The target was a putative bacteriophage protein from Serratia.

Target sequence: MSMSNIQLKLKRRCDFADMFVAGAFSKVVATKNDKGRWQLFGLSTAGNMAVFVEKARGDVREWSGLDYLAKFCANIGIEKWEVHARIK

Starting minibinder sequence: QLDKKVSLQFLFRDEDDGFASIDVTISKSKYDAIKEKGEILYFEADGLKFKMSYSDGEINATEIN

In silico complex, binder last:
């Protein structure tokens, strides 16, 4: 059984929110990077694409705490999301 | 600039609905050869063999046996 990587895409807040509302994601995942900061992505329904929230200039948006991330999710209507504190 | 390194991270689905990543560092010239000339790079990580190639607008990695 062969593994292929999940394609990574970046979308600004508005586009990310639009994709969520359109049902493009099977789940929304918060993960912690090597710097101890949180990032958020939506996993496509086919499971082959992870769409990260982008900040200006093409960088992945980071949050310093889950409280701030939860506020972001609430503001765009995401009521259920997963926390994967570490990706192996 | 010709001696610069490019760090790539490949994300995979893992068992139990989890995720795993593989980090690979390659030279800028090798990166350009893959992206612009369609070269394929074979590499090993975690005891598995992979091929790195450019498709669908980005550099991808696929396990091979």
């Amino acid at each position: 059984m062969s593994m292929s990587n999940i394609q990574l895409k970046l979308k600004r807040r508005c586009d990310f929110a639009d994709m969520f509302v359109a049902g493009a994601f099977s789940k929304v995942v918060a993960t912690k990077n090597d710097k101890g900061r949180w990032q958020l992505f939506g996993l496509s329904t086919a499971g082959n694409m992870a769409v990260f929230v982008e900040k200006a200039r093409g960088d992945v948006r980071e949050w310093s705490g889950l409280d701030y991330l939860a506020k972001f999710c609430a503001n765009i209507g995401i009521e259920k999301w997963e926390v994967h504190a570490r990706i192996k | 600039q010709l001696d610069k390194k490019v760090s790539l991270q490949f994300l995979f689905r893992d068992e139990d609905d989890g995720f795993a990543s593989i980090d690979v560092t390659i030279s800028k010239s090798k990166y350009d050869a893959i992206k612009e000339k369609g070269e394929i790079l074979y590499f090993e990580a975690d005891g598995l063999k992979f091929k790195m190639s450019y498709s669908d607008g980005e550099i991808n990695a696929t396990e091979i046996n």

However plausible they look, the structures and binding effects described here were computed, not measured.

## Step 1: Leu11 and Ala61

Binder leucine 11 was changed to alanine, and alanine 61 to isoleucine. Leu11 had lain against target Ile6, Leu8 and Ile87, its backbone paired with Ile6, while Ala61 hydrogen-bonded to target Asn5. After these changes, the binder was predicted to bind far more loosely, so the starting design remained the template for further changes. No reliable pose emerged. Lost hydrophobic packing may have contributed, but the two effects could not be separated.

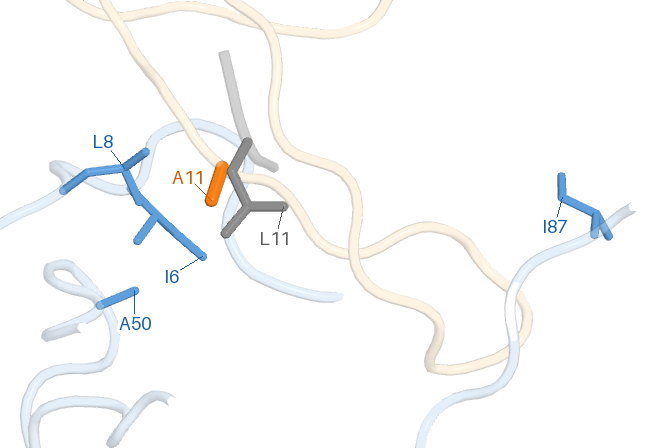
Leucine 11 to alanine, with the old side chain gray, the new one orange, and target Ile6, Leu8, Ala50 and Ile87 blue. In every panel, a dashed line is a polar contact in that particular model; the text goes by what most predictions agree on, which may be fewer bonds.

## Step 2: Ala20

Alanine 20, which grazed target Ile87 and Lys88, was changed to phenylalanine. The variant's modelled grip neither tightened nor loosened appreciably, and the template stayed. The ring reached target Met3, apparently for little gain.

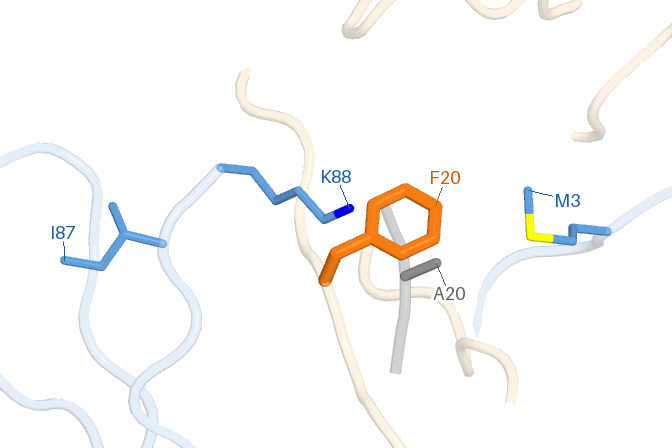
Alanine 20 to phenylalanine, with target Met3, Ile87 and Lys88.

## Step 3: Phe19

Phenylalanine 19, nestled among target Ile6, Val29, Phe41, Leu43, His84 and Ile87, was changed to tryptophan. Predicted affinity fell far below the template's, and the change was dropped. The binder could no longer be placed with confidence, perhaps because this largely hydrophobic pocket could not accommodate the bigger indole.

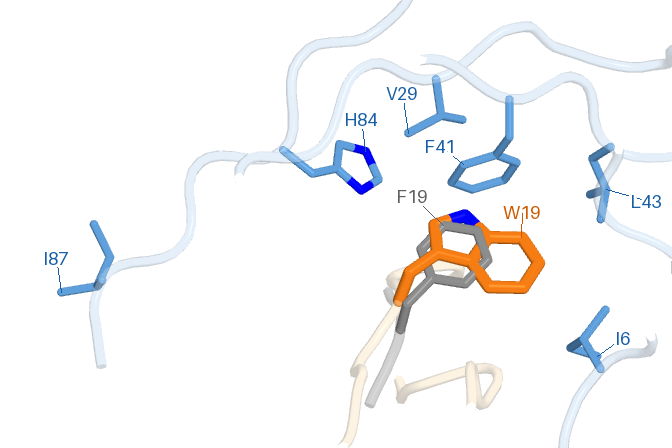
Phenylalanine 19 to tryptophan, among target Ile6, Val29, Phe41, Leu43, His84 and Ile87.

## Step 4: Ala20 and Ser21

Alanine 20 was changed to phenylalanine, and serine 21 to leucine. Both had only brushed target Ile87 and Lys88. In predicted binding the variant was improved, and it became the template.

Phe20 lay against target Met3 and Arg86, and Leu21 against Thr31, Asn33 and Phe52. Binder Gln9 also gained a hydrogen bond to target Gln39, while binder Leu11 and Asp23 reached target Phe52 and Asp34, respectively. Since Phe20 alone had done little, the gain probably came from leucine extending the nonpolar contact along strand 2, possibly with the ring's help.

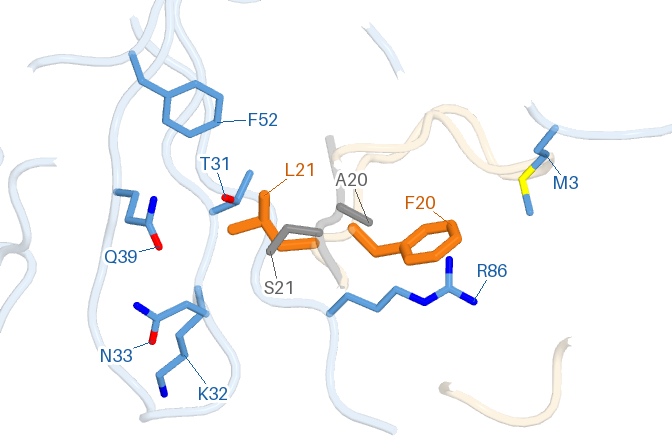
Serine 21 to leucine and alanine 20 to phenylalanine, with the old binder superposed on the new pose, near target Met3, Thr31, Asn33, Phe52 and Arg86.

## Step 5: Ala61

Alanine 61 in strand 5, whose backbone bonded to target Asn5, was changed to isoleucine. Once this was introduced, the computed interaction weakened, so alanine stayed. The Asn5 bonds survived, but binder Glu63 lost a hydrogen bond to the backbone of target Met3. The added bulk may have disturbed the strand's fit.

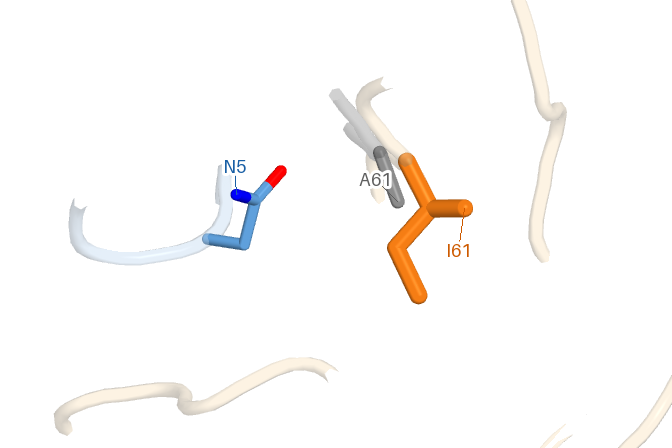
Alanine 61 to isoleucine, beside target Asn5.

## Step 6: Phe20

Phenylalanine 20, resting on target Met3 and Arg86, was changed to leucine. This binder was predicted to bind about as strongly as the template, which was retained. Leucine only skimmed Met3, suggesting that the ring's contacts were dispensable.

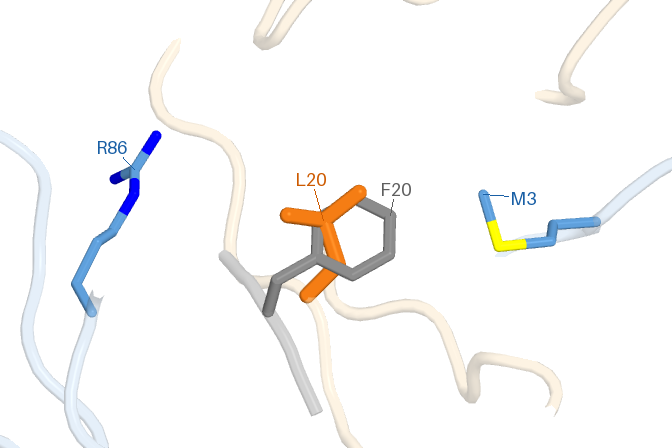
Phenylalanine 20 to leucine, with target Met3 and Arg86.

## Step 7: Asp14

Aspartate 14, in marginal contact with target Met3, was changed to glutamate. Afterwards the binder was expected to bind much as before, and the change was not kept. Glu14 formed a salt bridge with target Arg86, but such pairs often barely repay the cost of shedding water.

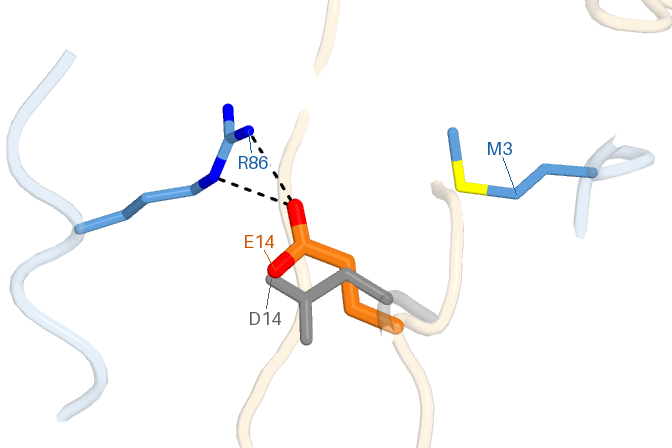
Aspartate 14 to glutamate, with target Met3 and Arg86.

## Step 8: Ala61

Alanine 61, the backbone partner of target Asn5, was changed to leucine. The modelled grip loosened, and the template stood. As with isoleucine, the Asn5 bonds held while binder Glu63 lost a bond to target Met3. Because the two side chains branch differently, size seemed the likelier problem.

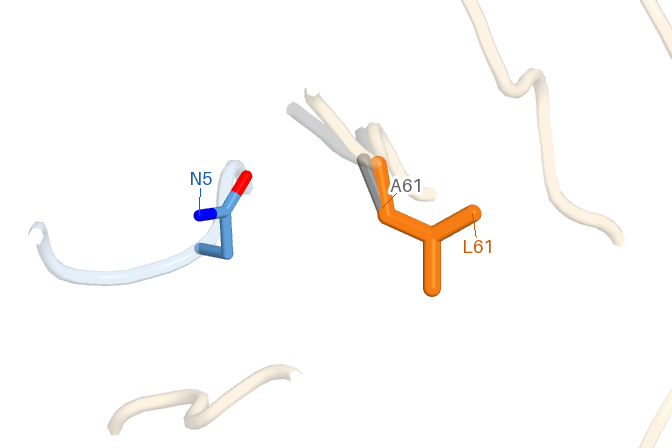
Alanine 61 to leucine, beside target Asn5.

## Step 9: Phe19

Phenylalanine 19, surrounded by target Ile6, Val29, Phe41, Leu43 and His84, was changed to glutamine. Relative to the template, predicted affinity decreased sharply, and the variant was discarded. There was no dependable pose, but a polar amide presumably made a poor substitute for a ring among these mostly nonpolar residues.

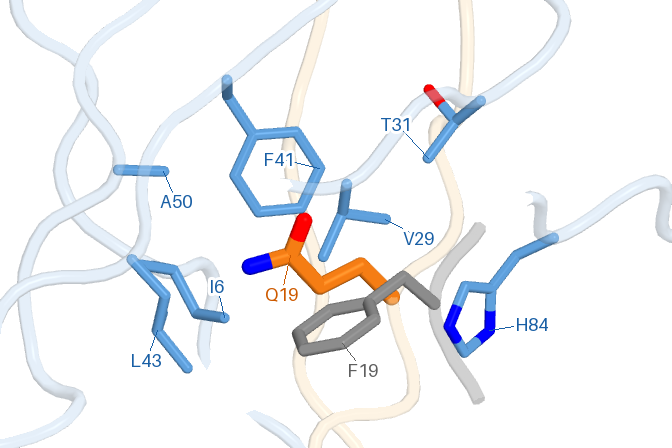
Phenylalanine 19 to glutamine, superposed on the earlier pose, among target Ile6, Val29, Phe41, Leu43 and His84.

## Step 10: Leu11

Leucine 11, which contacted target Ile6, Leu8, Phe41 and Phe52, was changed to tryptophan. Computed binding was impaired, so leucine stayed. Trp11 kept the backbone bond to Ile6 but packed only against Leu8, and the pose shifted. Binder Phe19 traded target Val29 and Leu43 for Leu8, Ala50 and Phe52, and binder Gln9 lost its bond to target Gln39. The indole was probably too large for the original seating.

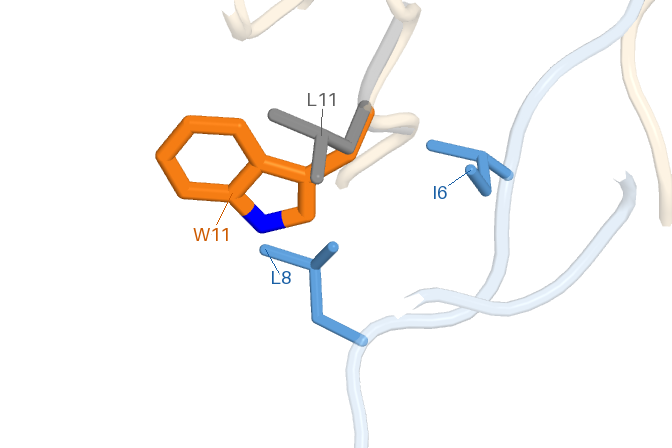
Leucine 11 to tryptophan, with the old binder superposed on the new pose, beside target Ile6 and Leu8.

## Step 11: Phe12 and Phe19

Phenylalanine 12 was changed to valine, and phenylalanine 19 to glutamine. The first had covered target Met3, Ser4 and Asn5, and the second had filled the hydrophobic pocket. With both introduced, the predicted interaction weakened greatly, and neither was kept. No convincing pose remained. Gln19 alone had already done comparable harm, so the effect of Val12 was unresolved.

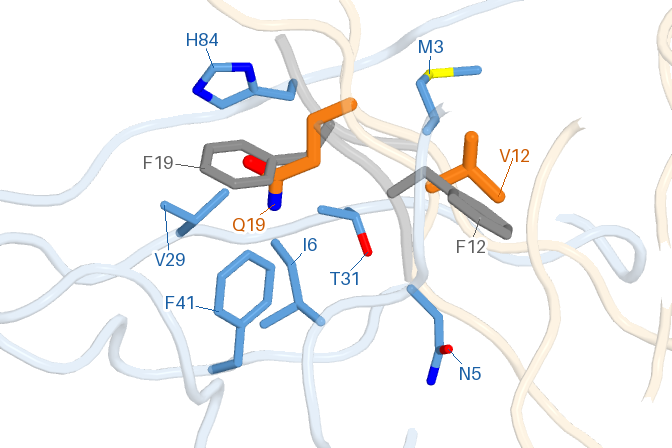
Phenylalanine 19 to glutamine and phenylalanine 12 to valine, superposed on the earlier pose, near target Met3, Asn5, Ile6, Val29 and Phe41.

## Step 12: Asp14

Aspartate 14, at the fringe of target Met3, was changed to isoleucine. This binder was computed to bind about as strongly as the template and was set aside. Isoleucine also hardly reached Met3, so it probably buried little extra surface.

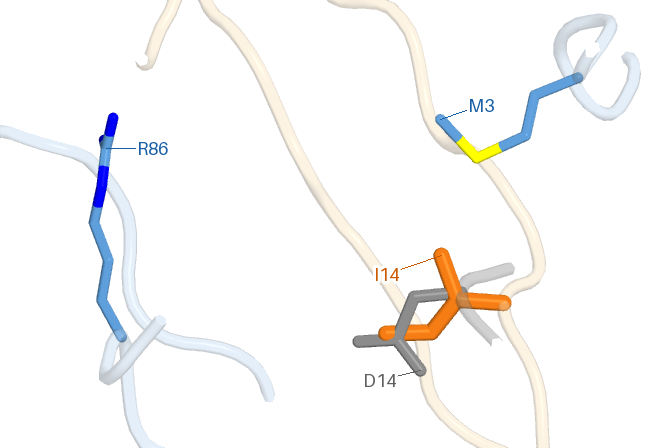
Aspartate 14 to isoleucine, with target Met3 and Arg86.

## Step 13: Leu8

Leucine 8 in strand 1, which had no lasting target contact, was changed to lysine. After this change, the binder was predicted to bind more tightly, and it became the template. Lys8 made no consistent contact either, so the contacts did not explain the gain.

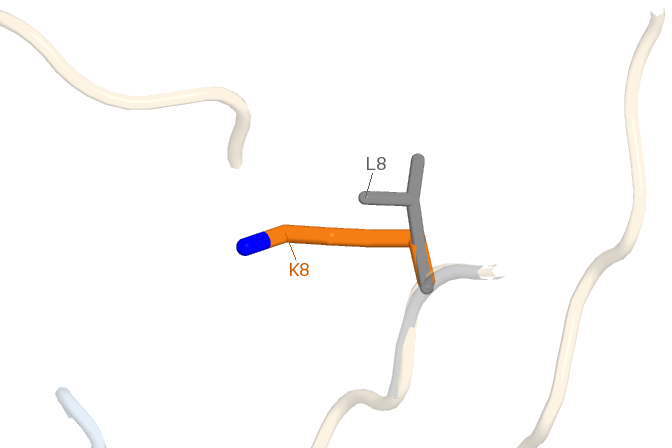
Leucine 8 to lysine, with no target residue near enough to draw.

## Step 14: Glu58

Glutamate 58, hydrogen-bonded to target Gln7, was changed to glutamine. The modelled grip was essentially unaltered, and glutamate stayed. Gln58 merely grazed Gln7, suggesting that the bond had contributed little.

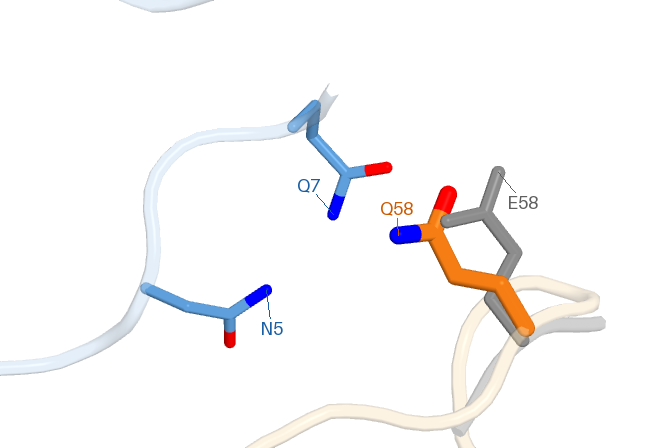
Glutamate 58 to glutamine, with target Asn5 and Gln7.

## Step 15: Asp17 and Glu63

Aspartate 17 was changed to histidine, and glutamate 63 to tyrosine. Asp17 had brushed target His84, while Glu63 had hydrogen-bonded to target Ser2 and Met3 and packed against the latter. Predicted affinity decreased, and the template was retained.

His17 found no stable partner, and Tyr63 lay against target Met1 and Met3 without the former bonds. Binder Leu11 and Arg13 gained backbone bonds to target Asn5 and Ser4, respectively, but binder Phe10 and Asn60 lost contacts with Asn5. A salt bridge that binder Asp14 by then made to target Arg86 also disappeared. Losing the bonds at position 63 may have been costly, though neither change was tested alone.

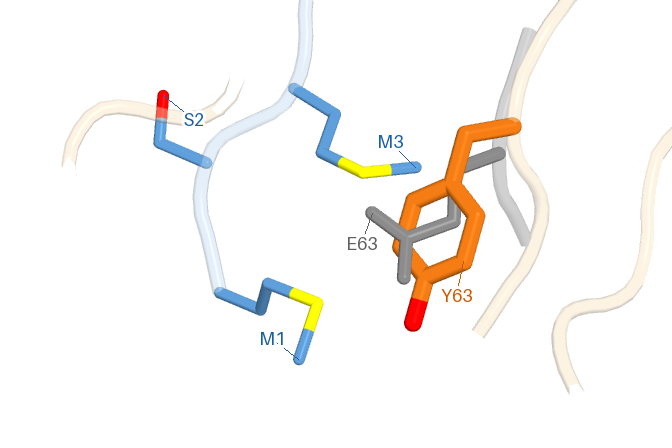
Glutamate 63 to tyrosine, with target Met1, Ser2 and Met3.

## Step 16: Gly18

Glycine 18, which scarcely touched target His84, was changed to glutamate. Predicted binding was greatly improved, and the variant became the template. Glu18 hydrogen-bonded to His84, while binder Asp14 lost its bridge to target Arg86. The new bond probably secured the edge of the pocket holding binder Phe19, and replacing a flexible glycine may also have steadied strand 2.

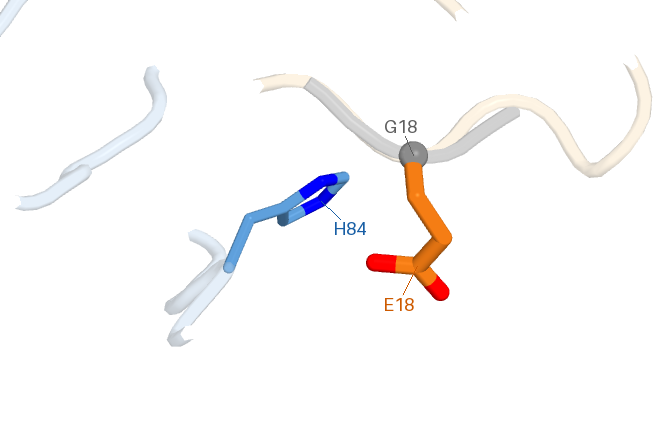
Glycine 18 to glutamate, beside target His84.

## Step 17: Glu15 and Tyr54

Glutamate 15 was changed to alanine, and tyrosine 54 to phenylalanine. Glu15, in a loop, had skimmed target Met1, while Tyr54 in strand 4 had no regular target contact. Once both were introduced, the computed interaction persisted much as it was, and neither was kept. Neither new residue engaged the target, consistent with peripheral roles.

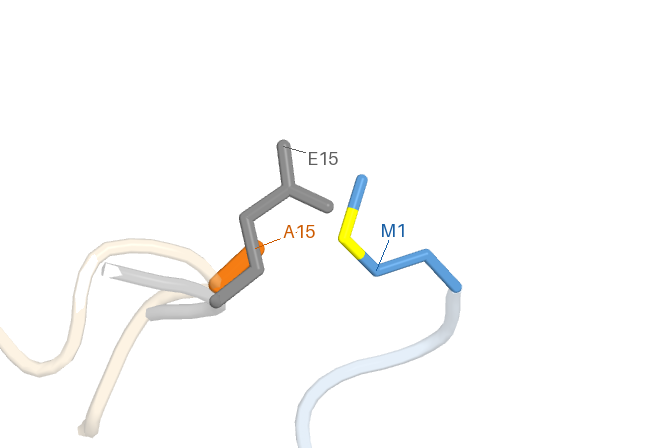
Glutamate 15 to alanine, near target Met1.

## Step 18: Tyr54

Tyrosine 54, lacking a steady partner on the target, was changed to phenylalanine on its own. This binder was predicted to bind about as strongly as the template, which stayed. Phe54 found no partner either, so the hydroxyl apparently mattered little.

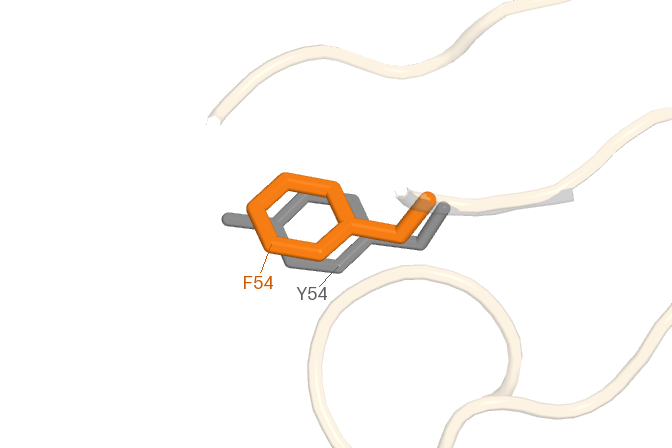
Tyrosine 54 to phenylalanine, with no target residue near enough to draw.

## The resulting design

The best design came from step 16 and carried leucine 8 to lysine, glycine 18 to glutamate, alanine 20 to phenylalanine and serine 21 to leucine. It was predicted to bind far better than the start, through a confidently modelled interface.

Final sequence: QLDKKVSKQFLFRDEDDEFFLIDVTISKSKYDAIKEKGEILYFEADGLKFKMSYSDGEINATEIN

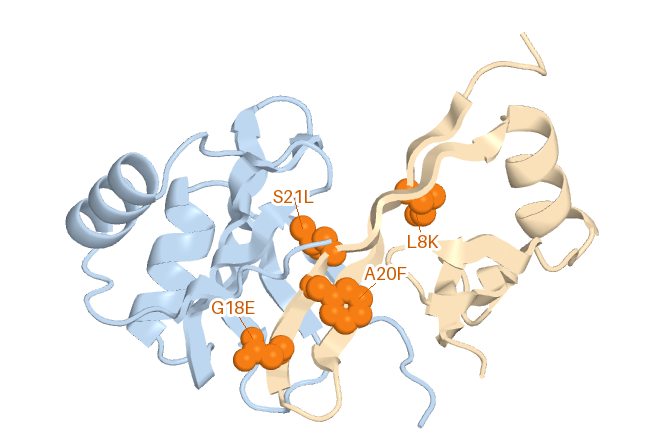
The final complex, with the target pale blue, the binder pale orange and the side chains that differ from the start as orange spheres.

The predictions favored backbone pairing with the target's N-terminal stretch, through binder Leu11, Ala61 and Glu63, supported by well-fitted hydrophobic side chains. Phenylalanine suited position 19, in the pocket formed by target Ile6, Val29, Phe41, Leu43 and His84. Leucine suited positions 11 and 21, both against target Phe52. Glutamate at 18, bonded to target His84, was strongly favored, and lysine at 8 helped for reasons unknown. Binder positions 14, 15, 20, 54 and 58 tolerated the substitutions tried.

The predictions argued against tryptophan or glutamine at 19, tryptophan at 11, and bulky replacements for the small alanine at 61. Less certainly, since the evidence came from combined changes, they also argued against shrinking Leu11 or replacing Glu63.